Q: The target is a DUF6415 family natural product biosynthesis protein from Streptomyces.

Target sequence: MQDVAIALGLADMAPTGPTTRDVITRLRAHIEASLDGADRFVLTVPRTAHRRYIVSETIQHARSLIAAPVDQGDPAARLRLLAKAADHLSQYAQAYSIRRDGL

Starting minibinder: SLVEDFERILEAVEAIMDELDAELDDGPSNPDPDEAEAVAADILNLLDFMLDQLEFDDDDEDDEEWRELRREIRRDLRRLRRLLRKFRRRRRQ

Modelled complex:
């Protein structure tokens, strides 16, 4: 996902201004779009498996990240958090789509 | 609080890493090695996310509780990376 790479690059360059705001907006949209698929991926993992707990915690942290006020904290750290959350959730949503289609 | 939540997660992560170490030592019972690596990769993602979250929420760099938590996360990350290398060597055999 190109927005993840852009965000990580921006985080290293003291991110401010409209480009940073646009990338943040797109990353939040990516996270929101991936939530349903990531949640469904979790349901495909056995309830007792270590993996289910770990992935569930990752999704919960991503939810908390996009529920929090946008104006809080260091912009570089926010970009890194949003980029990683978007990347992780999209991977889980894609994993669900692959499992569903492979039936 | 955030600190209490992260401490609980770290306890679970450390228990999982102990189980992964035991799987490496027990050898021939060979659970799914792809599953073990996937669990380790997921834990690495979560710990890295938690570390960035602490930097994002860090309003007070002198808070010893936060510094200790960061050290614990980094220690667990180093341990996890060693486990990943061991699982990858085992797969090549």
């Amino acid at each position: 996902m190109q927005d993840v790479a852009i965000a990580l690059g921006l985080a290293d360059m003291a991110p401010t201004g409209p480009t940073t705001r646009d990338v943040i907006t797109r990353l939040r949209a990516h996270i929101e779009a991936s939530l349903d698929g990531a949640d469904r991926f979790v349901l495909t993992v056995p309830r007792t498996a270590h993996r289910r707990y770990i992935v569930s915690e990752t999704i919960q942290h991503a939810r908390s990240l996009i529920a929090a006020p946008v104006d809080q904290g260091d912009p570089a750290a926010r970009l890194r958090l949003l980029a990683k959350a978007a990347d992780h959730l999209s991977q889980y949503a894609q994993a669900y789509s692959i499992r569903r289609d492979g039936l | 609080s955030l600190v209490e939540d992260f401490e609980r997660i770290l306890e679970a992560v450390e228990a999982i890493m102990d189980e992964l170490d035991a799987e490496l030592d027990d050898g021939p019972s060979n659970p799914d090695p792809d599953e073990a690596e996937a669990v380790a990769a997921d834990i690495l993602n979560l710990l890295d996310f938690m570390l960035d979250q602490l930097e994002f929420d860090d309003d007070d760099e002198d808070d010893e509780e936060w510094r200790e938590l960061r050290r614990e996360i980094r220690r667990d990350l180093r341990r996890l990376r060693r486990l990943l290398r061991k699982f990858r060597r085992r797969r090549r055999q």

A: All structures and binding effects here are computed, not measured, and may be mistaken.

Q: The first trial makes the binder mutations A12→V, D42→F, D52→Y and F56→Y. On the target, A12 touches Y53, D42 and D52 form salt bridges with R51 and K84, and F56 lies against G73, A77, R78 and L81. How does binding compare with the start, our baseline?

A: It is predicted to be far worse, with no reliable pose. Losing two salt bridges could explain that, but no single mutation can be blamed.

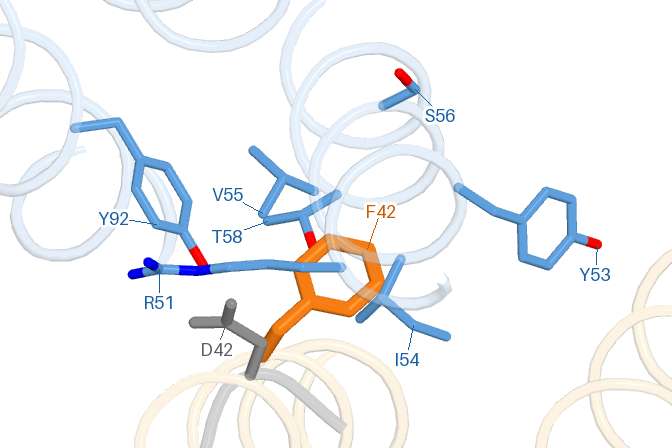
D42→F is overlaid on the earlier pose near target R51 and Y92, with the old side chain gray, the new one orange and target residues blue. Dashes in these pictures mark polar contacts in a single prediction; only those that persist from model to model count as bonds in the text.

Q: Next come E19→Q, E35→K, D42→E and E55→Y. E19 hydrogen-bonds to target H50 and D42 to target Y92, while E35 and E55 only graze the surface. Would this bind better or worse?

A: Far worse, by prediction. No dependable pose emerges, so contacts cannot reveal the cause.

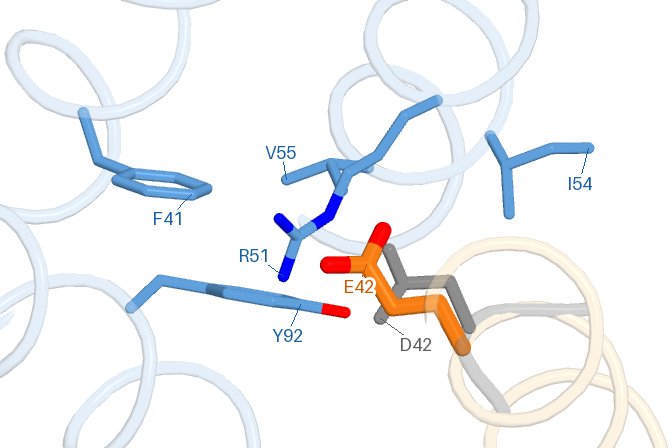
D42→E is overlaid on the earlier pose beside target R51, V55 and Y92.

Q: Would you expect I16→K, L46→I, D52→E and F56→W to help? I16 and L46 both touch target I54, and D52 and F56 share target L81.

A: No, they should greatly hinder binding, and the pose is uncertain. Putting a charge beside the target's nonpolar I54 is one possible cost.

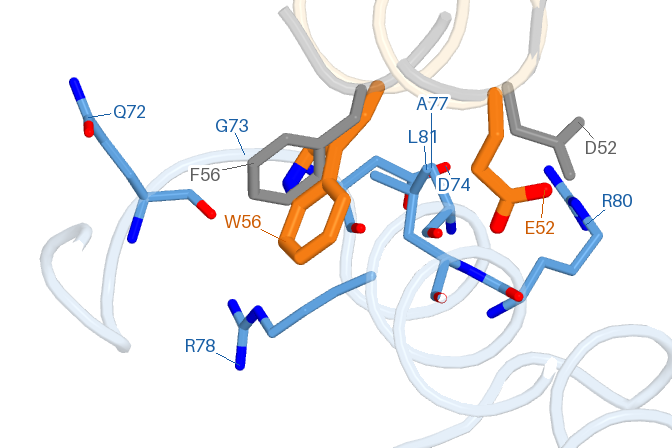
F56→W and D52→E are overlaid on the earlier pose near target R78, R80 and L81.

Q: Does F56→Y alone, changing the ring against target G73, A77, R78 and L81, give a firmer hold?

A: No, the predicted hold is about the same, so the baseline stays. Tyrosine keeps those contacts and adds a hydrogen bond to the target's Q72 backbone, which may only repay the cost of taking its hydroxyl out of water.

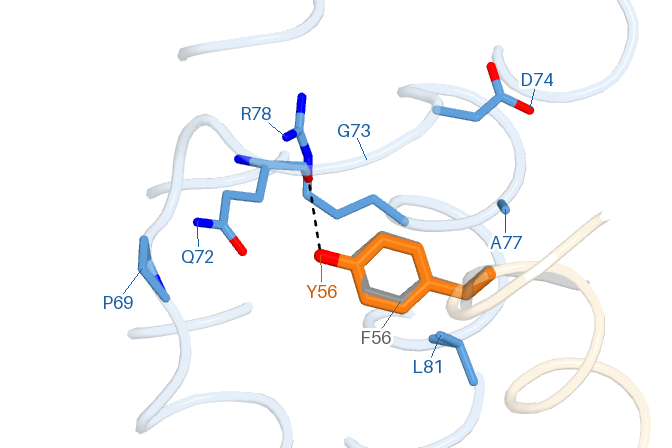
F56→Y is shown with target Q72, G73, A77, R78 and L81.

Q: On the target, binder I43 touches I54, N45 touches H88, and Q53 and F56 touch L81. How does affinity compare after I43→F, N45→S, Q53→M and F56→L?

A: Predicted affinity falls far short of the baseline. Without a trustworthy pose, the reason stays open.

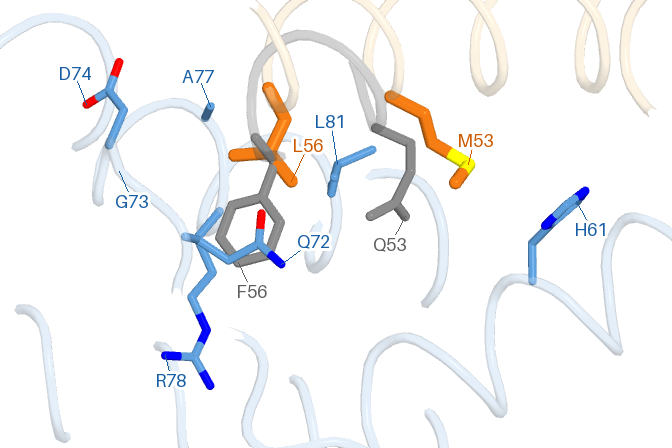
F56→L and Q53→M appear with target H61, R78 and L81.

Q: Binder D42 pairs with target R51, hydrogen-bonds to Y92 and touches I54 and V55. How does the binder fare with just D42→Q?

A: It is predicted to bind far worse, with no convincing placement. Glutamine is longer and neutral, which suggests that this site needs a short, negatively charged side chain.

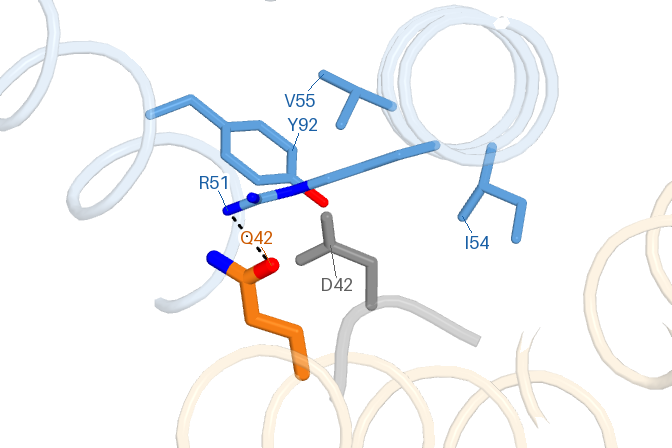
D42→Q is shown among target R51, I54, V55 and Y92.

Q: Binder Q53 rests against target L81. Would Q53→E bind better or worse?

A: Far better in the prediction, and it becomes the baseline. Glutamate keeps the L81 contact and hydrogen-bonds to target H61, while binder D52 gains a salt bridge to target R80. The side chain's size hardly changes, so the likely advantage is a carboxylate, a good hydrogen-bond acceptor for histidine.

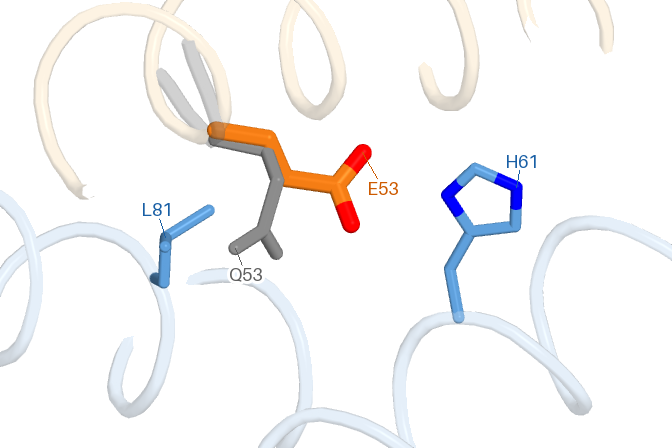
Q53→E is shown beside target H61 and L81.

Q: Binder F56 now touches target Q72, G73, R78 and L81, with a backbone hydrogen bond to D74. Should F56→N help?

A: No, it should hinder binding. Asparagine bonds to the target's D74 backbone and touches A77 and L81, but gives up the other packing. Here that polar contact apparently cannot replace the ring's broad surface.

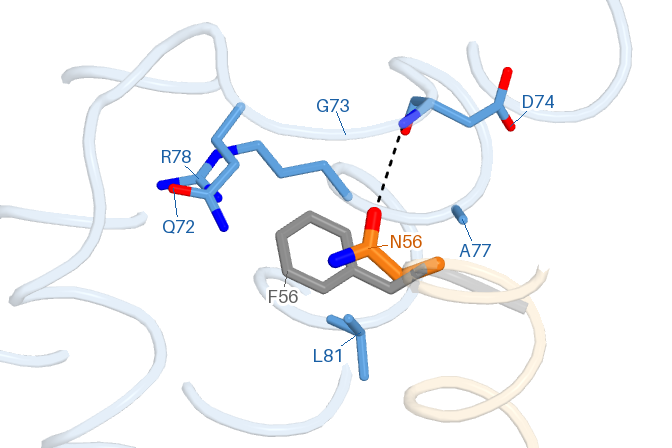
F56→N appears with target D74, A77, R78 and L81.

Q: Do E19→L, A38→G, L46→M and E55→F hold the target more firmly? E19 bonds to target H50, L46 meets target I54 and E57, and the other two make only glancing contact.

A: No, much less firmly, as modelled. Methionine also reaches target T58 and H61, but the H50 bond disappears and three binder residues lose contact with target I54. Those losses may outweigh the new packing.

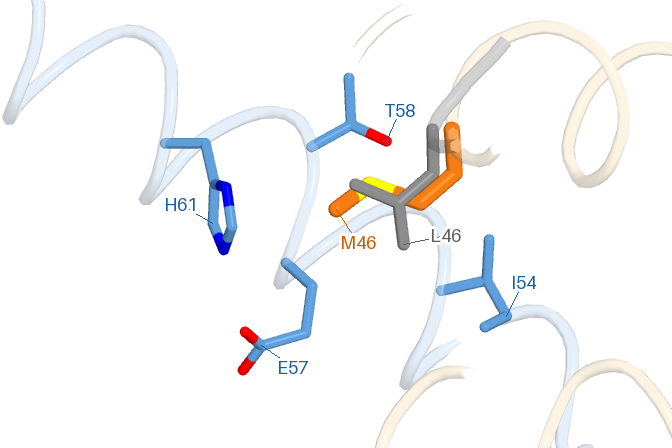
L46→M is shown with target I54, E57, T58 and H61.

Q: Now take V39→L, F56→N, D57→A and K86→A. V39 touches target R51, F56 lies along the target's Q72 to D74 loop, D57 brushes that loop, and K86 has no lasting contact. How does affinity compare?

A: It is predicted to outperform the baseline, and all four mutations are carried forward. L39 spans target H50 and R51. N56 makes two hydrogen bonds to the target's D74 backbone and touches A77, R78 and L81. Since F56→N alone is unfavorable, the gain presumably depends on its companions, perhaps leucine's longer reach, though none is isolated.

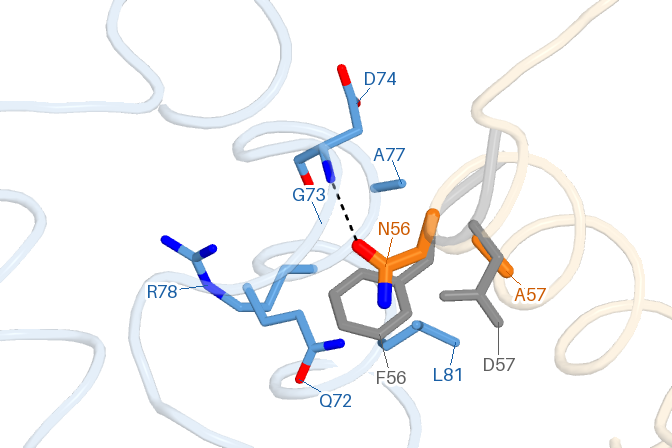
F56→N and D57→A appear near target Q72, D74, R78 and L81.

Q: Binder E53 bonds to target H61 and touches L81. Following E53→T, how does binding compare with the new baseline?

A: It is computed to be far worse. Threonine keeps the hydrogen bond but loses L81, and binder D52 loses its salt bridge to target R80. Bonding to the histidine seems insufficient without glutamate's length and charge.

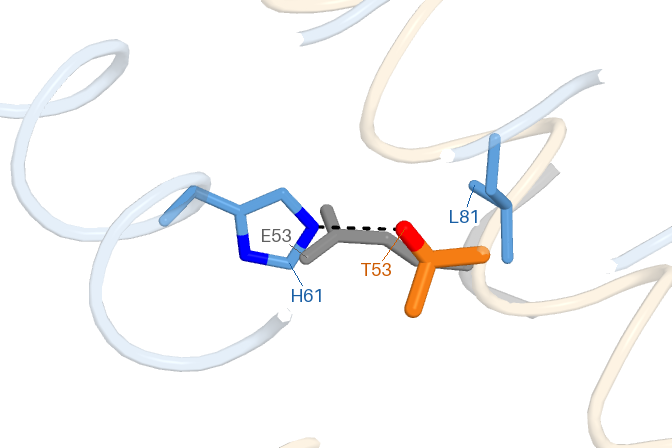
E53→T is shown beside target H61 and L81.

Q: Binder I9 leans on target E57. Would I9→N bind better or worse?

A: Worse, the prediction says, even though asparagine hydrogen-bonds to target Y53, E57 and H61. Those bonds may merely replace ones made with water, while isoleucine's nonpolar packing is lost.

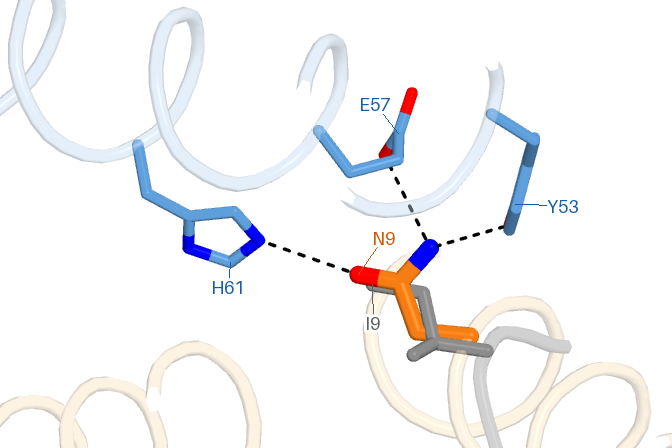
I9→N appears with target Y53, E57 and H61.

Q: D59 sits in a binder loop without persistent target contact. Would you expect D59→P to help?

A: No, predicted engagement seems unaffected, and the baseline stays. Proline only skims target D74, probably too lightly to matter.

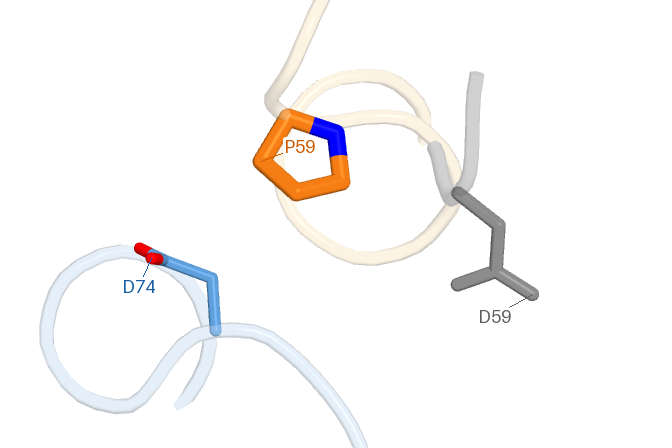
D59→P is shown near target D74, with the old binder overlaid on the new pose.

Q: On the target, binder F6 touches H61, I16 touches H50 and I54, L39 covers H50 and R51, and E55 pairs with R80. Do F6→H, I16→L, L39→E and E55→L tighten the hold?

A: No, the modelled hold is far weaker. L16 adds target R51, but H6 scarcely reaches H61, E39 loses H50, and L55 loses the salt bridge. Any of these changes could contribute.

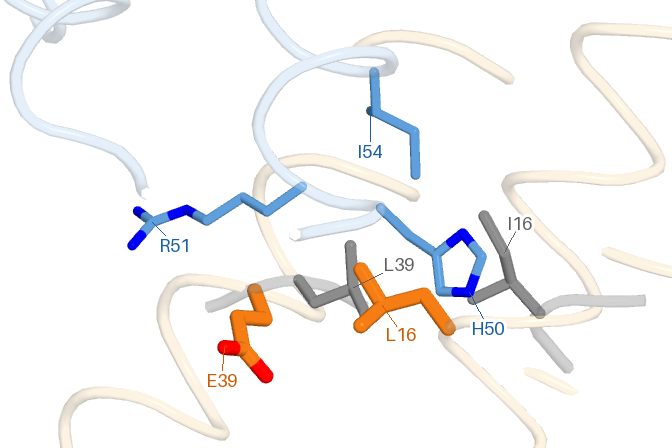
I16→L and L39→E appear with target H50, R51 and I54.

Q: How does affinity compare after V13→I, E19→D, W66→F and L77→E? V13 grazes target I54, E19 bonds to target H50, and the others, in the binder's third helix, have no regular target partner.

A: Predicted affinity closely matches the baseline, which is kept. Aspartate packs less against H50 but preserves the hydrogen bond, and the other three stay peripheral, which may explain the tolerance.

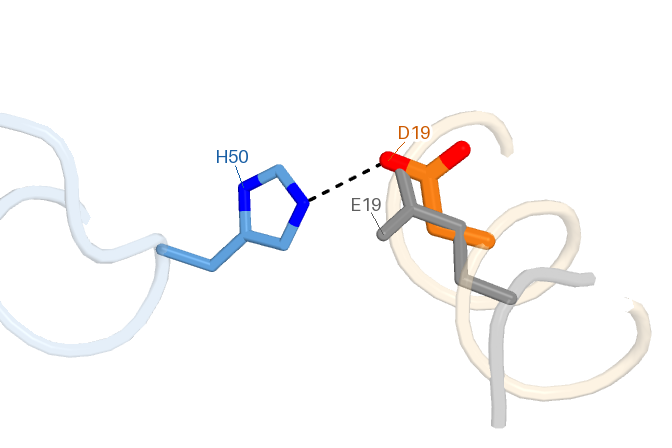
E19→D is shown beside target H50.

Q: Next are L46→I, E53→A, E55→N and N56→G. On the target, L46 touches I54 and E57, E53 bonds to H61, E55 pairs with R80, and N56 bonds to D74. How does this binder compare?

A: It is predicted to bind far worse. Isoleucine keeps its neighbors and adds target H61, but the other three positions lose their polar links, a plausible cause of the drop.

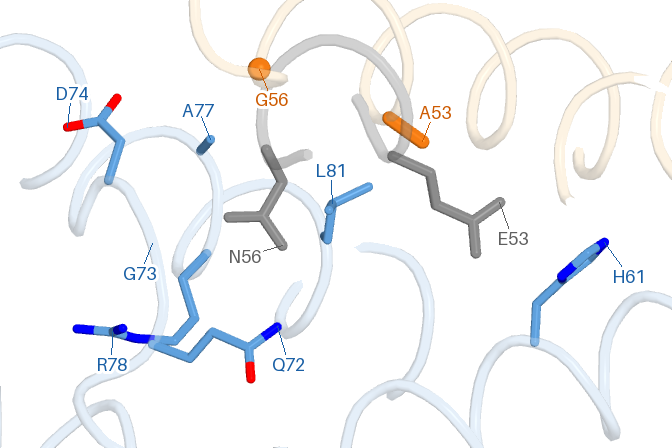
N56→G and E53→A appear with target H61, D74, A77 and L81.

Q: R92, near the binder's end, has no stable target contact. Would R92→A bind better or worse?

A: Neither; predicted binding is about the same, and the baseline stands. Alanine finds no partner either, so the position probably contributes little.

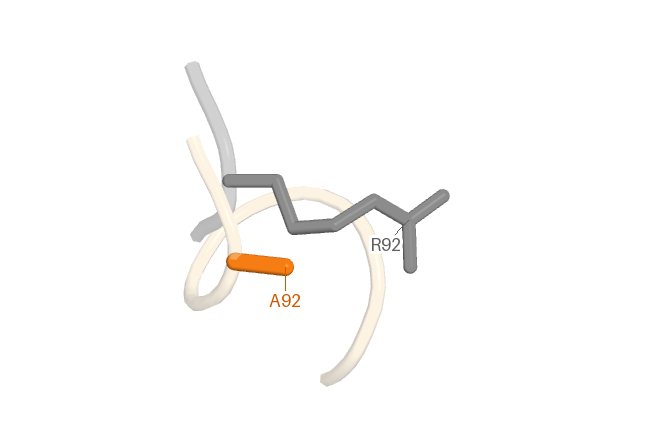
R92→A is shown with no target residue close enough to draw.

Q: Binder A12 sits against target Y53. Should A12→F help?

A: No, it is expected to hinder binding. The ring adds contact with target I54, but farther away binder E55 loses target A77, and N56 loses its backbone-to-backbone bond with target D74. The extra bulk may shift how the binder sits.

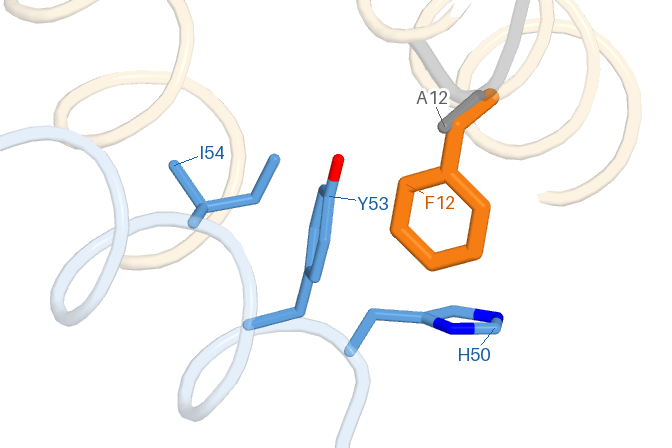
A12→F appears with target H50, Y53 and I54.

Q: Do I16→V, A38→G, E53→D and E55→A give firmer binding? On the target, I16 touches H50 and I54, A38 brushes R51, E53 meets H61 and L81, and E55 pairs with R80.

A: No, predicted binding is far less firm. V16 loses I54, D53 keeps the H61 bond but loses L81, and both binder salt bridges to R80 vanish. The shorter side chains may lack reach, echoing E53→T, though their effects cannot be separated.

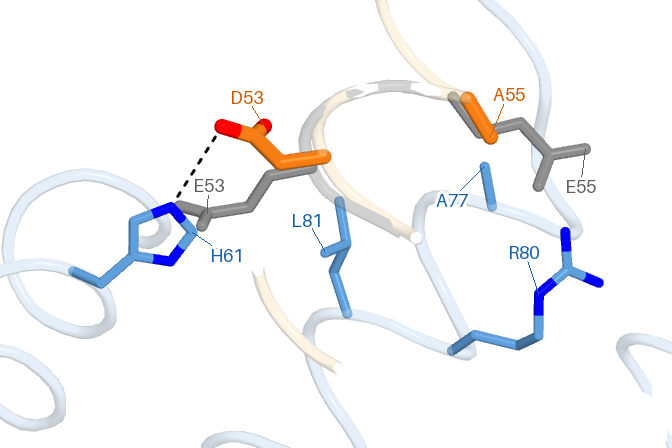
E53→D and E55→A are shown with target H61, A77, R80 and L81.

Q: Which design comes out best overall?

A: The one carrying V39→L, Q53→E, F56→N, D57→A and K86→A. It is predicted to bind far better than the start, with a confidently modelled interface.

Final sequence: SLVEDFERILEAVEAIMDELDAELDDGPSNPDPDEAEALAADILNLLDFMLDELENADDDEDDEEWRELRREIRRDLRRLRRLLRAFRRRRRQ

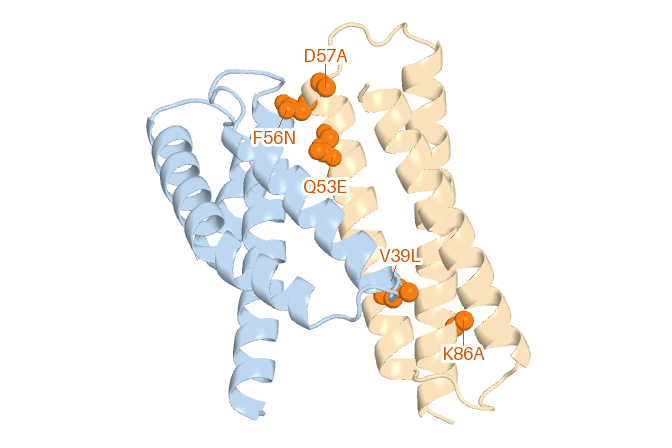
The final complex shows the target in pale blue and the binder in pale orange, with side chains that differ from the start as orange spheres.

Q: What does this target want from a binder?

A: The predictions favor precisely placed acids on the binder's second helix. The clearest cases are aspartate at 42, meeting target R51 and Y92, and glutamate at 53, long enough to reach both target H61 and L81. Binder D48, D52 and E55 add salt bridges to the target's R80 and K84 patch, though none is tested alone.

Nonpolar packing accompanies those charges. Binder I16, I43 and L46 surround target I54, L39 covers target H50 and R51, and F6 and F49 meet target H61. On the first helix, the predictions prefer nonpolar isoleucine at 9 and small alanine at 12. Position 56 accepts phenylalanine or tyrosine, while asparagine comes out ahead only alongside other mutations.

They disfavor glutamine at 42, a shorter or neutral residue at 53, a bulky ring at 12, and trading packing for hydrogen bonds at 9. Extra contacts alone are a poor guide to better predicted binding.